Substitutions in a nanobody against a phage glutaredoxin domain protein

The surface covered by this nanobody consists of one face of a helix, a neighboring strand and the loops around them. It belongs to a glutaredoxin domain-containing protein from unclassified Caudoviricetes. All structures here are computed, so every effect on binding is a prediction rather than a measurement.

Target sequence: MGHENVSFTIIRGTFECKFCDKAASLLEQKGVPFETIKLGMADLVMKQAELKHPTVPMIMHGARFIGGSTELEAYLN

Starting nanobody, 114 residues: DVQLQESGGGLVQAGGSLRLSCAASGSIYSLDRIGWWRQAPGKEREFVARIGYYGSILLADSVKGRFTISIDSAENTLALQMNRLKPEDTAVYYCFANLIRTYWGQGTQVTVSS

Predicted structure:
Amino acid sequence: MGHENVSFTIIRGTFECKFCDKAASLLEQKGVPFETIKLGMADLVMKQAELKHPTVPMIMHGARFIGGSTELEAYLN
Amino acid sequence: DVQLQESGGGLVQAGGSLRLSCAASGSIYSLDRIGWWRQAPGKEREFVARIGYYGSILLADSVKGRFTISIDSAENTLALQMNRLKPEDTAVYYCFANLIRTYWGQGTQVTVSS
């Protein structure tokens, strides 16, 4: 069973975000499946506090918090 | 919510062409991204092509020069023109769109026989 399991999620706000676009492009270039979700401001602030990550994107691999686009780039290499 | 419906899949000989279409329920121009992923049996889903902000296009290296992605604004559909098809292009092709979240179509089968 080769397709299980843990997928990448890009969590972002509703505003324009070039690093969110960079993260998506990195995953596309690597051929790695992912989904995105935009949070409204209240939910975004709560998630940022939970993850102690004050910027977007916030990238998950399954339940594991990877970080932002820079950490994703390192994670995929 | 965005509803996506693919069409145009089928069986084709190697070297042939197919054109896939994806109809979207809302304006395609309101989306962050719209494009295609594909999945062959026993493999993970693989990126094919997408159109992003301001019409920016990204194609997977494996399809550059053979596939073209475009939007038909009058029909509000996304198209994937697939030329010089190879057996390794055999897969279910999924239309996707990003807005509040990622939305997926149900997929259309493309089979390339040698």
């Amino acid at each position: 069973m080769g397709h299980e399991n843990v997928s990448f999620t890009i969590i972002r706000g509703t505003f324009e975000c070039k690093f969110c676009d960079k993260a998506a492009s990195l995953l596309e270039q690597k051929g790695v499946p992912f989904e995105t979700i935009k949070l409204g401001m209240a939910d975004l602030v709560m998630k940022q506090a939970e993850l102690k990550h004050p910027t977007v994107p916030m990238i998950m691999h399954g339940a594991r918090f990877i970080g932002g686009s820079t950490e994703l780039e390192a994670y995929l290499n | 919510d965005v509803q996506l419906q693919e069409s145009g899949g089928g069986l084709v000989q190697a070297g042939g062409s197919l054109r896939l279409s994806c109809a979207a329920s809302g304006s395609i121009y309101s989306l962050d991204r719209i494009g295609w992923w594909r999945q062959a049996p026993g493999k993970e889903r693989e990126f094919v092509a997408r159109i992003g902000y301001y019409g920016s296009i990204l194609l997977a290296d494996s399809v550059k020069g053979r596939f073209t992605i475009s939007i038909d604004s009058a029909e509000n559909t996304l198209a994937l023109q697939m030329n010089r098809l190879k057996p390794e292009d055999t897969a279910v092709y999924y239309c996707f769109a990003n807005l509040i979240r990622t939305y997926w179509g149900q997929g259309t089968q493309v089979t390339v026989s040698s």

Residues are numbered sequentially along each chain, without an antibody numbering scheme. The target helix presents D21, A24, S25, E28 and Q29, and the strand runs from E35 to L39. The binder meets the helix largely through CDR1 and CDR2 and the strand through CDR3, while its framework W37 covers the target loop from G31 to F34. Each mutant is compared with the parent sequence, meaning the best design so far.

1. The mutant combines L58R and I100T. Predicted verdict: a large loss. In the parent, L58 of CDR2 rests against target E28 and Q29, and I100 of CDR3 shares a backbone hydrogen bond with target K38. The mutant cannot be placed reliably on the target. An arginine near a glutamate looks attractive on paper, but with two substitutions together we cannot tell what either does alone.

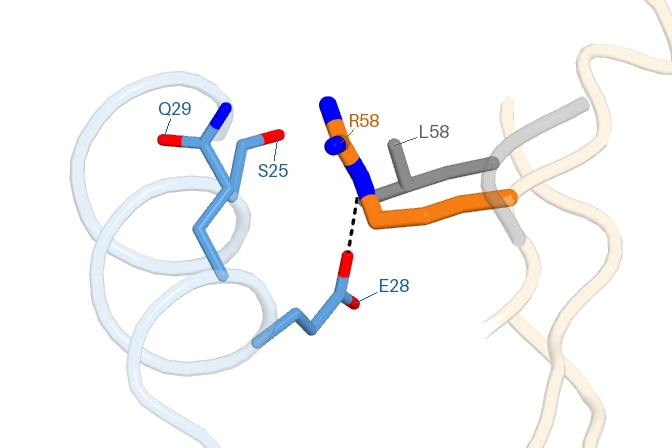
L58R beside target S25, E28 and Q29, with the old side chain gray, the new one orange and target residues blue. Throughout, dashed lines are the polar contacts of just the one model drawn; the text follows the consensus of the predictions, so the two can differ.

2. Computationally, the binder carrying R33P binds far less favorably than the parent sequence. R33, in CDR1, forms salt bridges with target D21 and E28, lies against A24 and hydrogen-bonds to S25, thus spanning two turns of the helix. With proline, no dependable binding mode emerges. Proline has neither the charge nor the reach for these contacts, and it may also distort the binder's backbone.

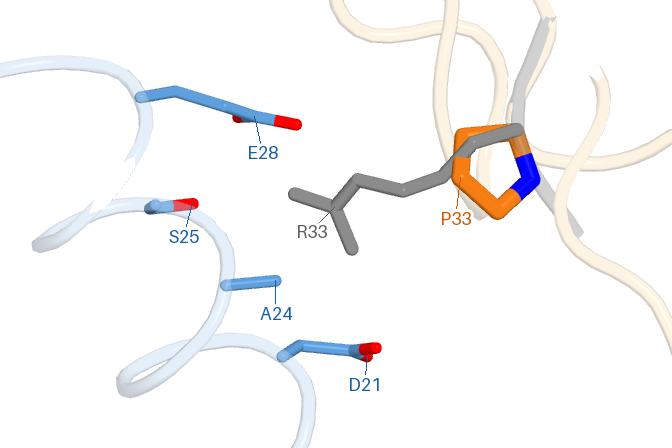
R33P, overlaid on the parent's pose, with target D21, A24, S25 and E28.

3. The predicted interface for D32S is much worse than that of the parent sequence. D32 of CDR1 pairs with two positive target residues, R12 and K38, whereas the mutant's position is uncertain. Serine is shorter and uncharged, so the loss of both salt bridges is the likely cause.

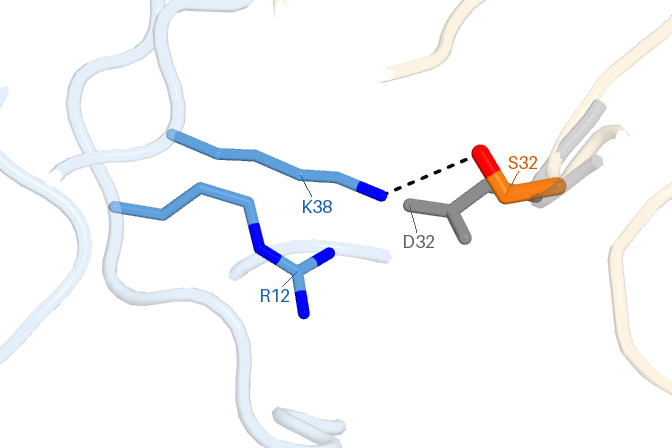
D32S with target R12 and K38.

4. Next come L99Q and T102K, both in CDR3. Computed verdict: a heavy loss. Binder L99 only grazes target K38, but T102 sits against target E35 and hydrogen-bonds to the backbone of T36 through both its main chain and its side chain. The mutant has no trustworthy docked structure. Threonine suits strand pairing and lysine lacks its short hydroxyl, which may matter, although L99Q could also contribute.

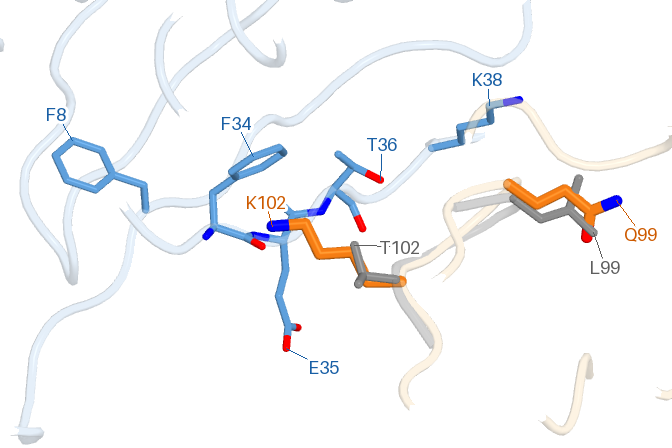
T102K and L99Q, superimposed on the parent's pose, with target F8, F34, E35, T36 and K38.

5. In the model, the binder carrying I100N binds less well than the parent sequence. The backbone hydrogen bond to target K38 survives, so the contacts do not explain the decline. One possibility is that a small polar side chain suits this stretch of CDR3 less well than a bulkier nonpolar one.

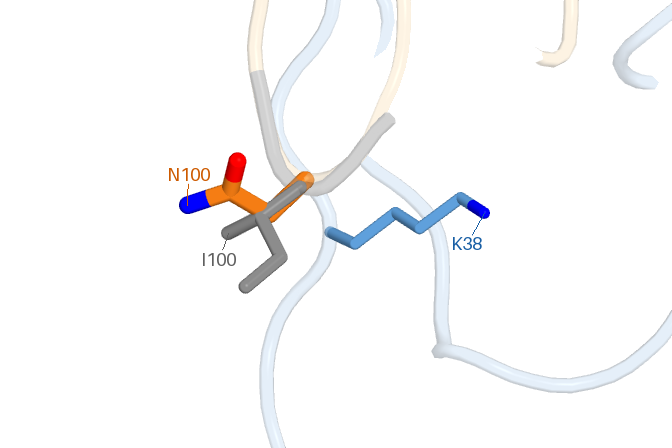
I100N next to target K38.

6. For F96Y, the predicted interface is about as good as that of the parent sequence. F96 of CDR3 scarcely reaches target E28, and tyrosine's added hydroxyl makes a hydrogen bond to it. A new bond need not bring a net gain, perhaps because both partners must give up water to form it. The parent is retained.

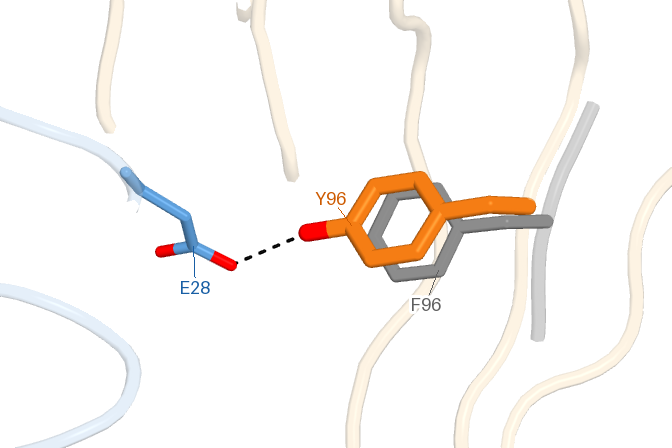
F96Y next to target E28.

7. The substitution is R33Y. Predicted verdict: a large loss. Where the parent's arginine engages target D21, A24, S25 and E28, the tyrosine mutant finds no convincing placement. Tyrosine offers size and a hydrogen-bonding group, but a neutral ring presumably cannot replace a cation between two acidic side chains.

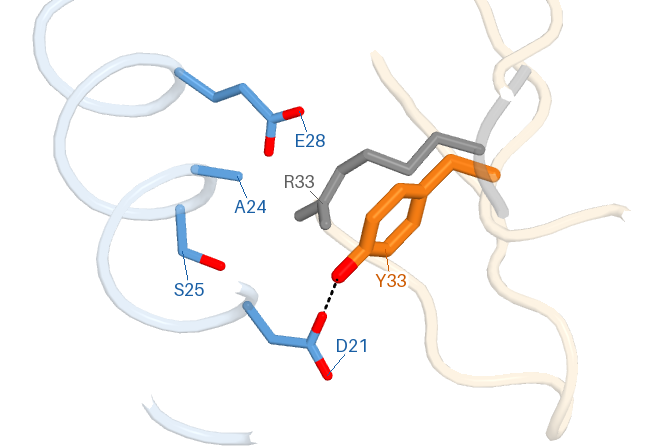
R33Y with target D21, A24, S25 and E28.

8. Computationally, the binder carrying L58F and T102R fares far worse than the parent sequence. The substitutions affect both the packing against target E28 and Q29 and the pairing along target E35 and T36, and the resulting complex is too uncertain to interpret. A long cation at binder position 102 again accompanies a large loss, but again it has a partner that could be responsible.

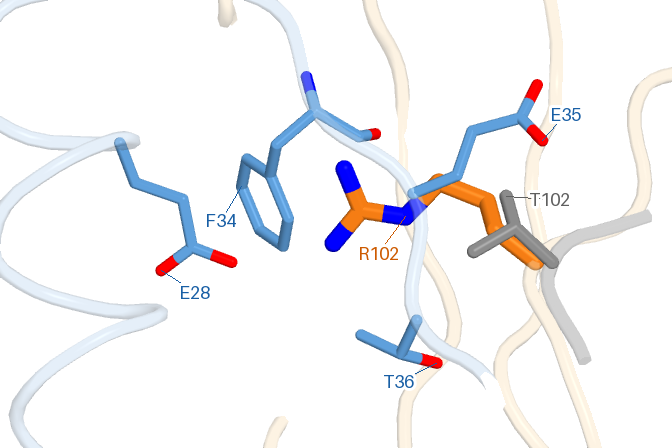
T102R, laid over the parent's pose, with target E28, F34, E35 and T36.

9. With I100L and R101E, the modeled interface is much poorer than that of the parent sequence. In the parent, I100 bonds to the backbone of target K38, and R101 brushes target E35, T36 and I37. No reliable arrangement is found for the mutant. Placing glutamate near target E35 may cause repulsion, though the change of branching at position 100 cannot be ruled out.

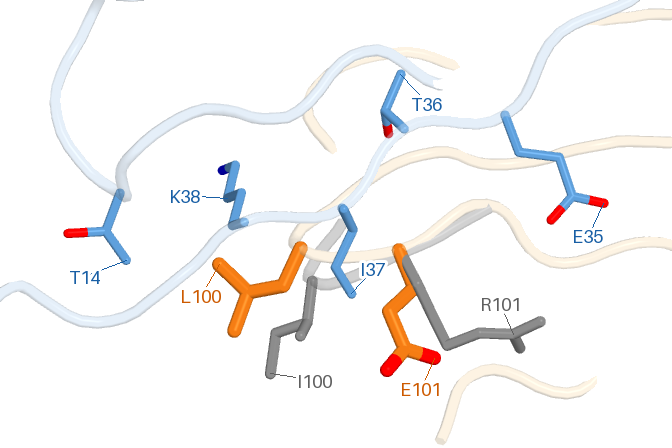
I100L and R101E, overlaid on the parent's pose, with target T14, E35, T36, I37 and K38.

10. Consider Y54V. Computed verdict: neutral. Y54 of CDR2 hydrogen-bonds to E16 in a target loop, while valine makes no consistent contact with the target. That bond therefore seems to contribute little, possibly because water readily replaces it. The substitution is not carried forward.

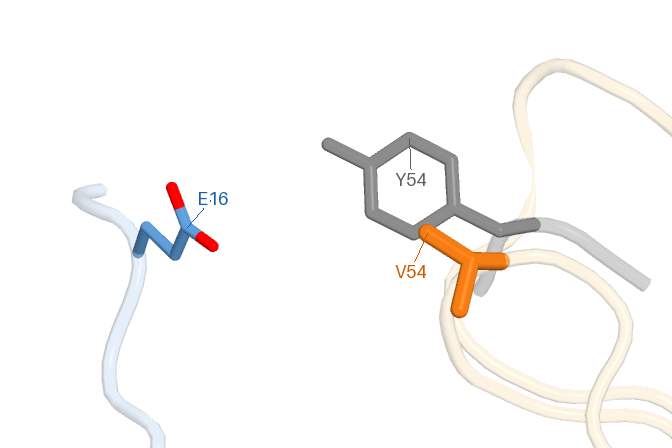
Y54V with target E16.

11. The binder carrying R33K is predicted to bind far less favorably than the parent sequence. Although the positive charge is kept, the mutant has no well-defined position on the target. Taken with the proline and tyrosine results, this suggests that the site needs arginine's flat guanidinium group, which can donate hydrogen bonds in several directions to reach target D21, S25 and E28 at once.

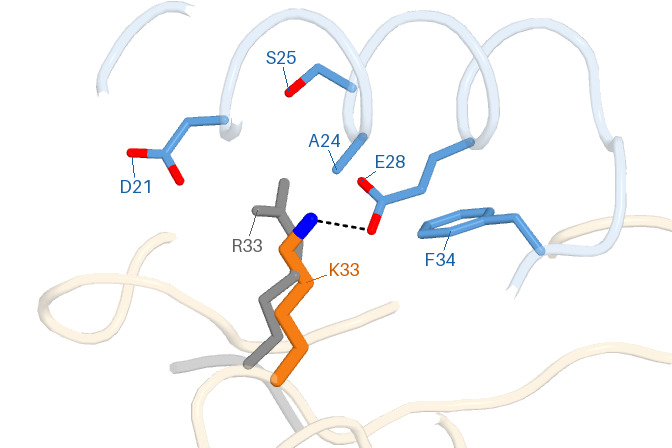
R33K with target D21, A24, S25, E28 and F34.

12. The predicted interface for L99A with I100G is far worse than that of the parent sequence. Both original residues lie by target K38, one touching it lightly and the other bonding through the backbone, and the mutant cannot be docked with confidence. Glycine can make the same bond in principle, but trimming two adjacent side chains may leave CDR3 too flexible to hold it.

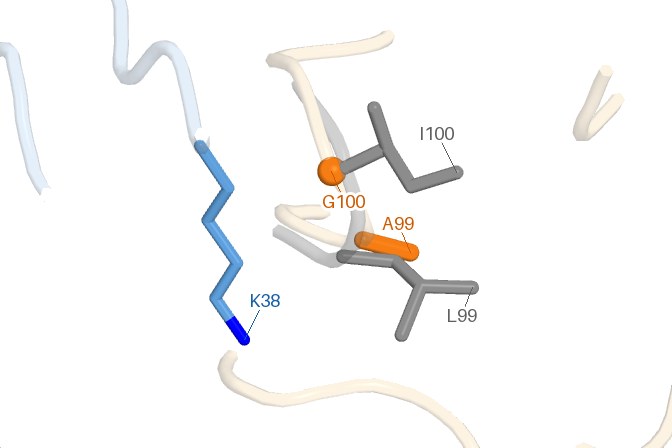
I100G and L99A beside target K38.

13. The substitution is I100W. Predicted verdict: a gain. Tryptophan keeps the backbone hydrogen bond to target K38 and adds packing against target T14 and K38. Elsewhere, binder Y53 gains a hydrogen bond to target R12. The broad indole ring probably helps by covering surface that isoleucine and asparagine leave open, since even lysine offers a hydrocarbon stem to pack against. This mutant becomes the parent sequence.

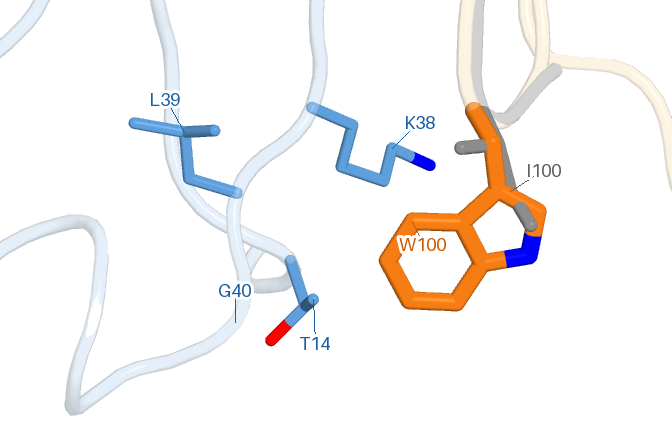
I100W with target T14, K38, L39 and G40.

14. Computationally, adding R33Y and R101K gives far weaker binding than that of the new parent sequence. Binder R101 only skims target T36 and I37, whereas R33 holds the network on the target helix. The mutant yields no credible complex. R33Y alone causes a large loss in mutant 7, so it is probably sufficient here too, even with W100 present.

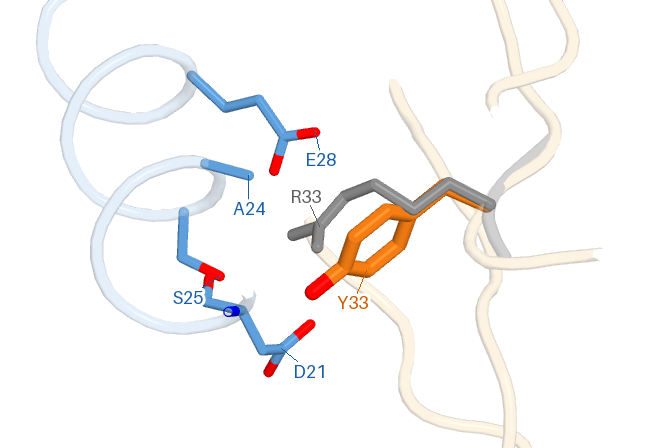
R33Y, superimposed on the parent's pose, with target D21, A24, S25 and E28.

15. For F96Y with L99F, the predicted interface is better than that of the parent sequence. Y96 again turns a marginal contact with target E28 into a hydrogen bond. F99 touches target K38 lightly, as leucine does, and also grazes T36. Nearby, binder W100 gains packing against target L39 and binder R101 against target I37, while binder T102 loses a hydrogen bond to target T36. CDR3 may be settling more closely along the strand. F96Y is neutral in the earlier background and L99F is untested alone, so neither can take sole credit. Both are carried forward.

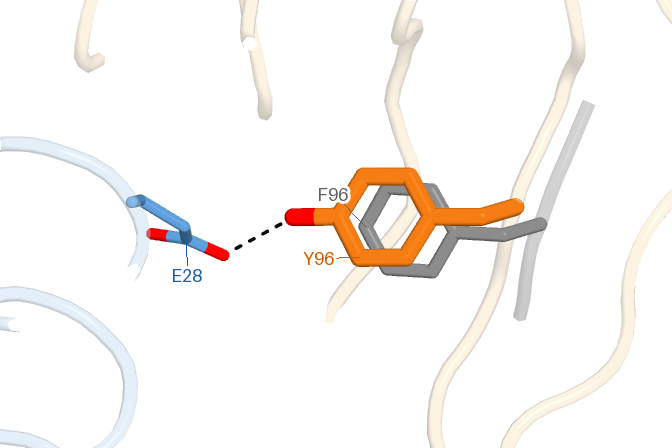
F96Y beside target E28.

16. The substitution is L58N. Computed verdict: a loss. In the current parent, L58 lies against target Q29. Asparagine instead hydrogen-bonds to target E28, and binder R33 gains a bond to the backbone of target D21. These polar contacts apparently do not repay the loss of leucine's packing, and the parent sequence stands.

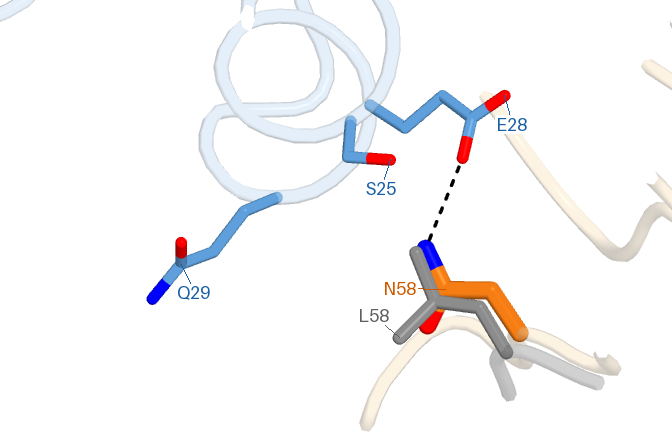
L58N with target S25, E28 and Q29.

The best design overall is mutant 15, which carries F96Y, L99F and I100W. It is predicted to bind far better than the starting nanobody, and its interface is modeled with confidence.

Final sequence: DVQLQESGGGLVQAGGSLRLSCAASGSIYSLDRIGWWRQAPGKEREFVARIGYYGSILLADSVKGRFTISIDSAENTLALQMNRLKPEDTAVYYCYANFWRTYWGQGTQVTVSS

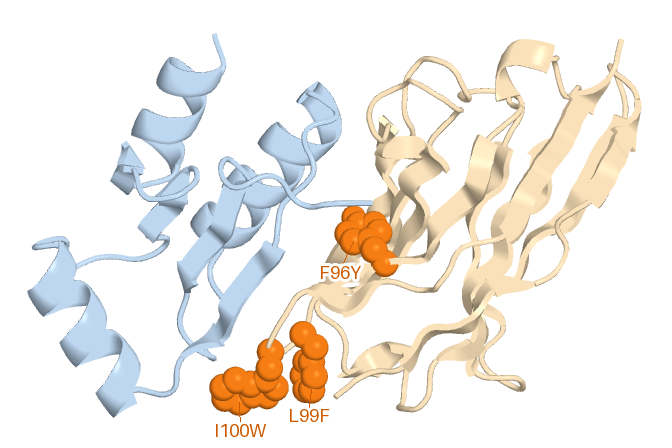
The whole final complex, with the target pale blue, the binder pale orange and the side chains that differ from the start as orange spheres.

What does this target want from a binder? The predictions favor matched charges in CDR1: aspartate at 32 for target R12 and K38, and specifically arginine at 33 for target D21, S25 and E28. Binder W37, F47 and R50 add contacts around target E28 and the adjoining loop, although their importance is untested. At binder position 58 leucine is preferred to asparagine, while position 54 tolerates valine.

Along the target strand, the predictions favor a CDR3 that pairs its backbone with target T36 and K38 through positions 102 and 100, with a large aromatic side chain at 100 and with Y96 and F99 together. They argue against replacing R33, removing the charge at 32 or putting a small polar residue at 100. Long cations at 102, an acid at 101 and very small residues at 99 and 100 also look unfavorable, though that evidence comes only from double mutants.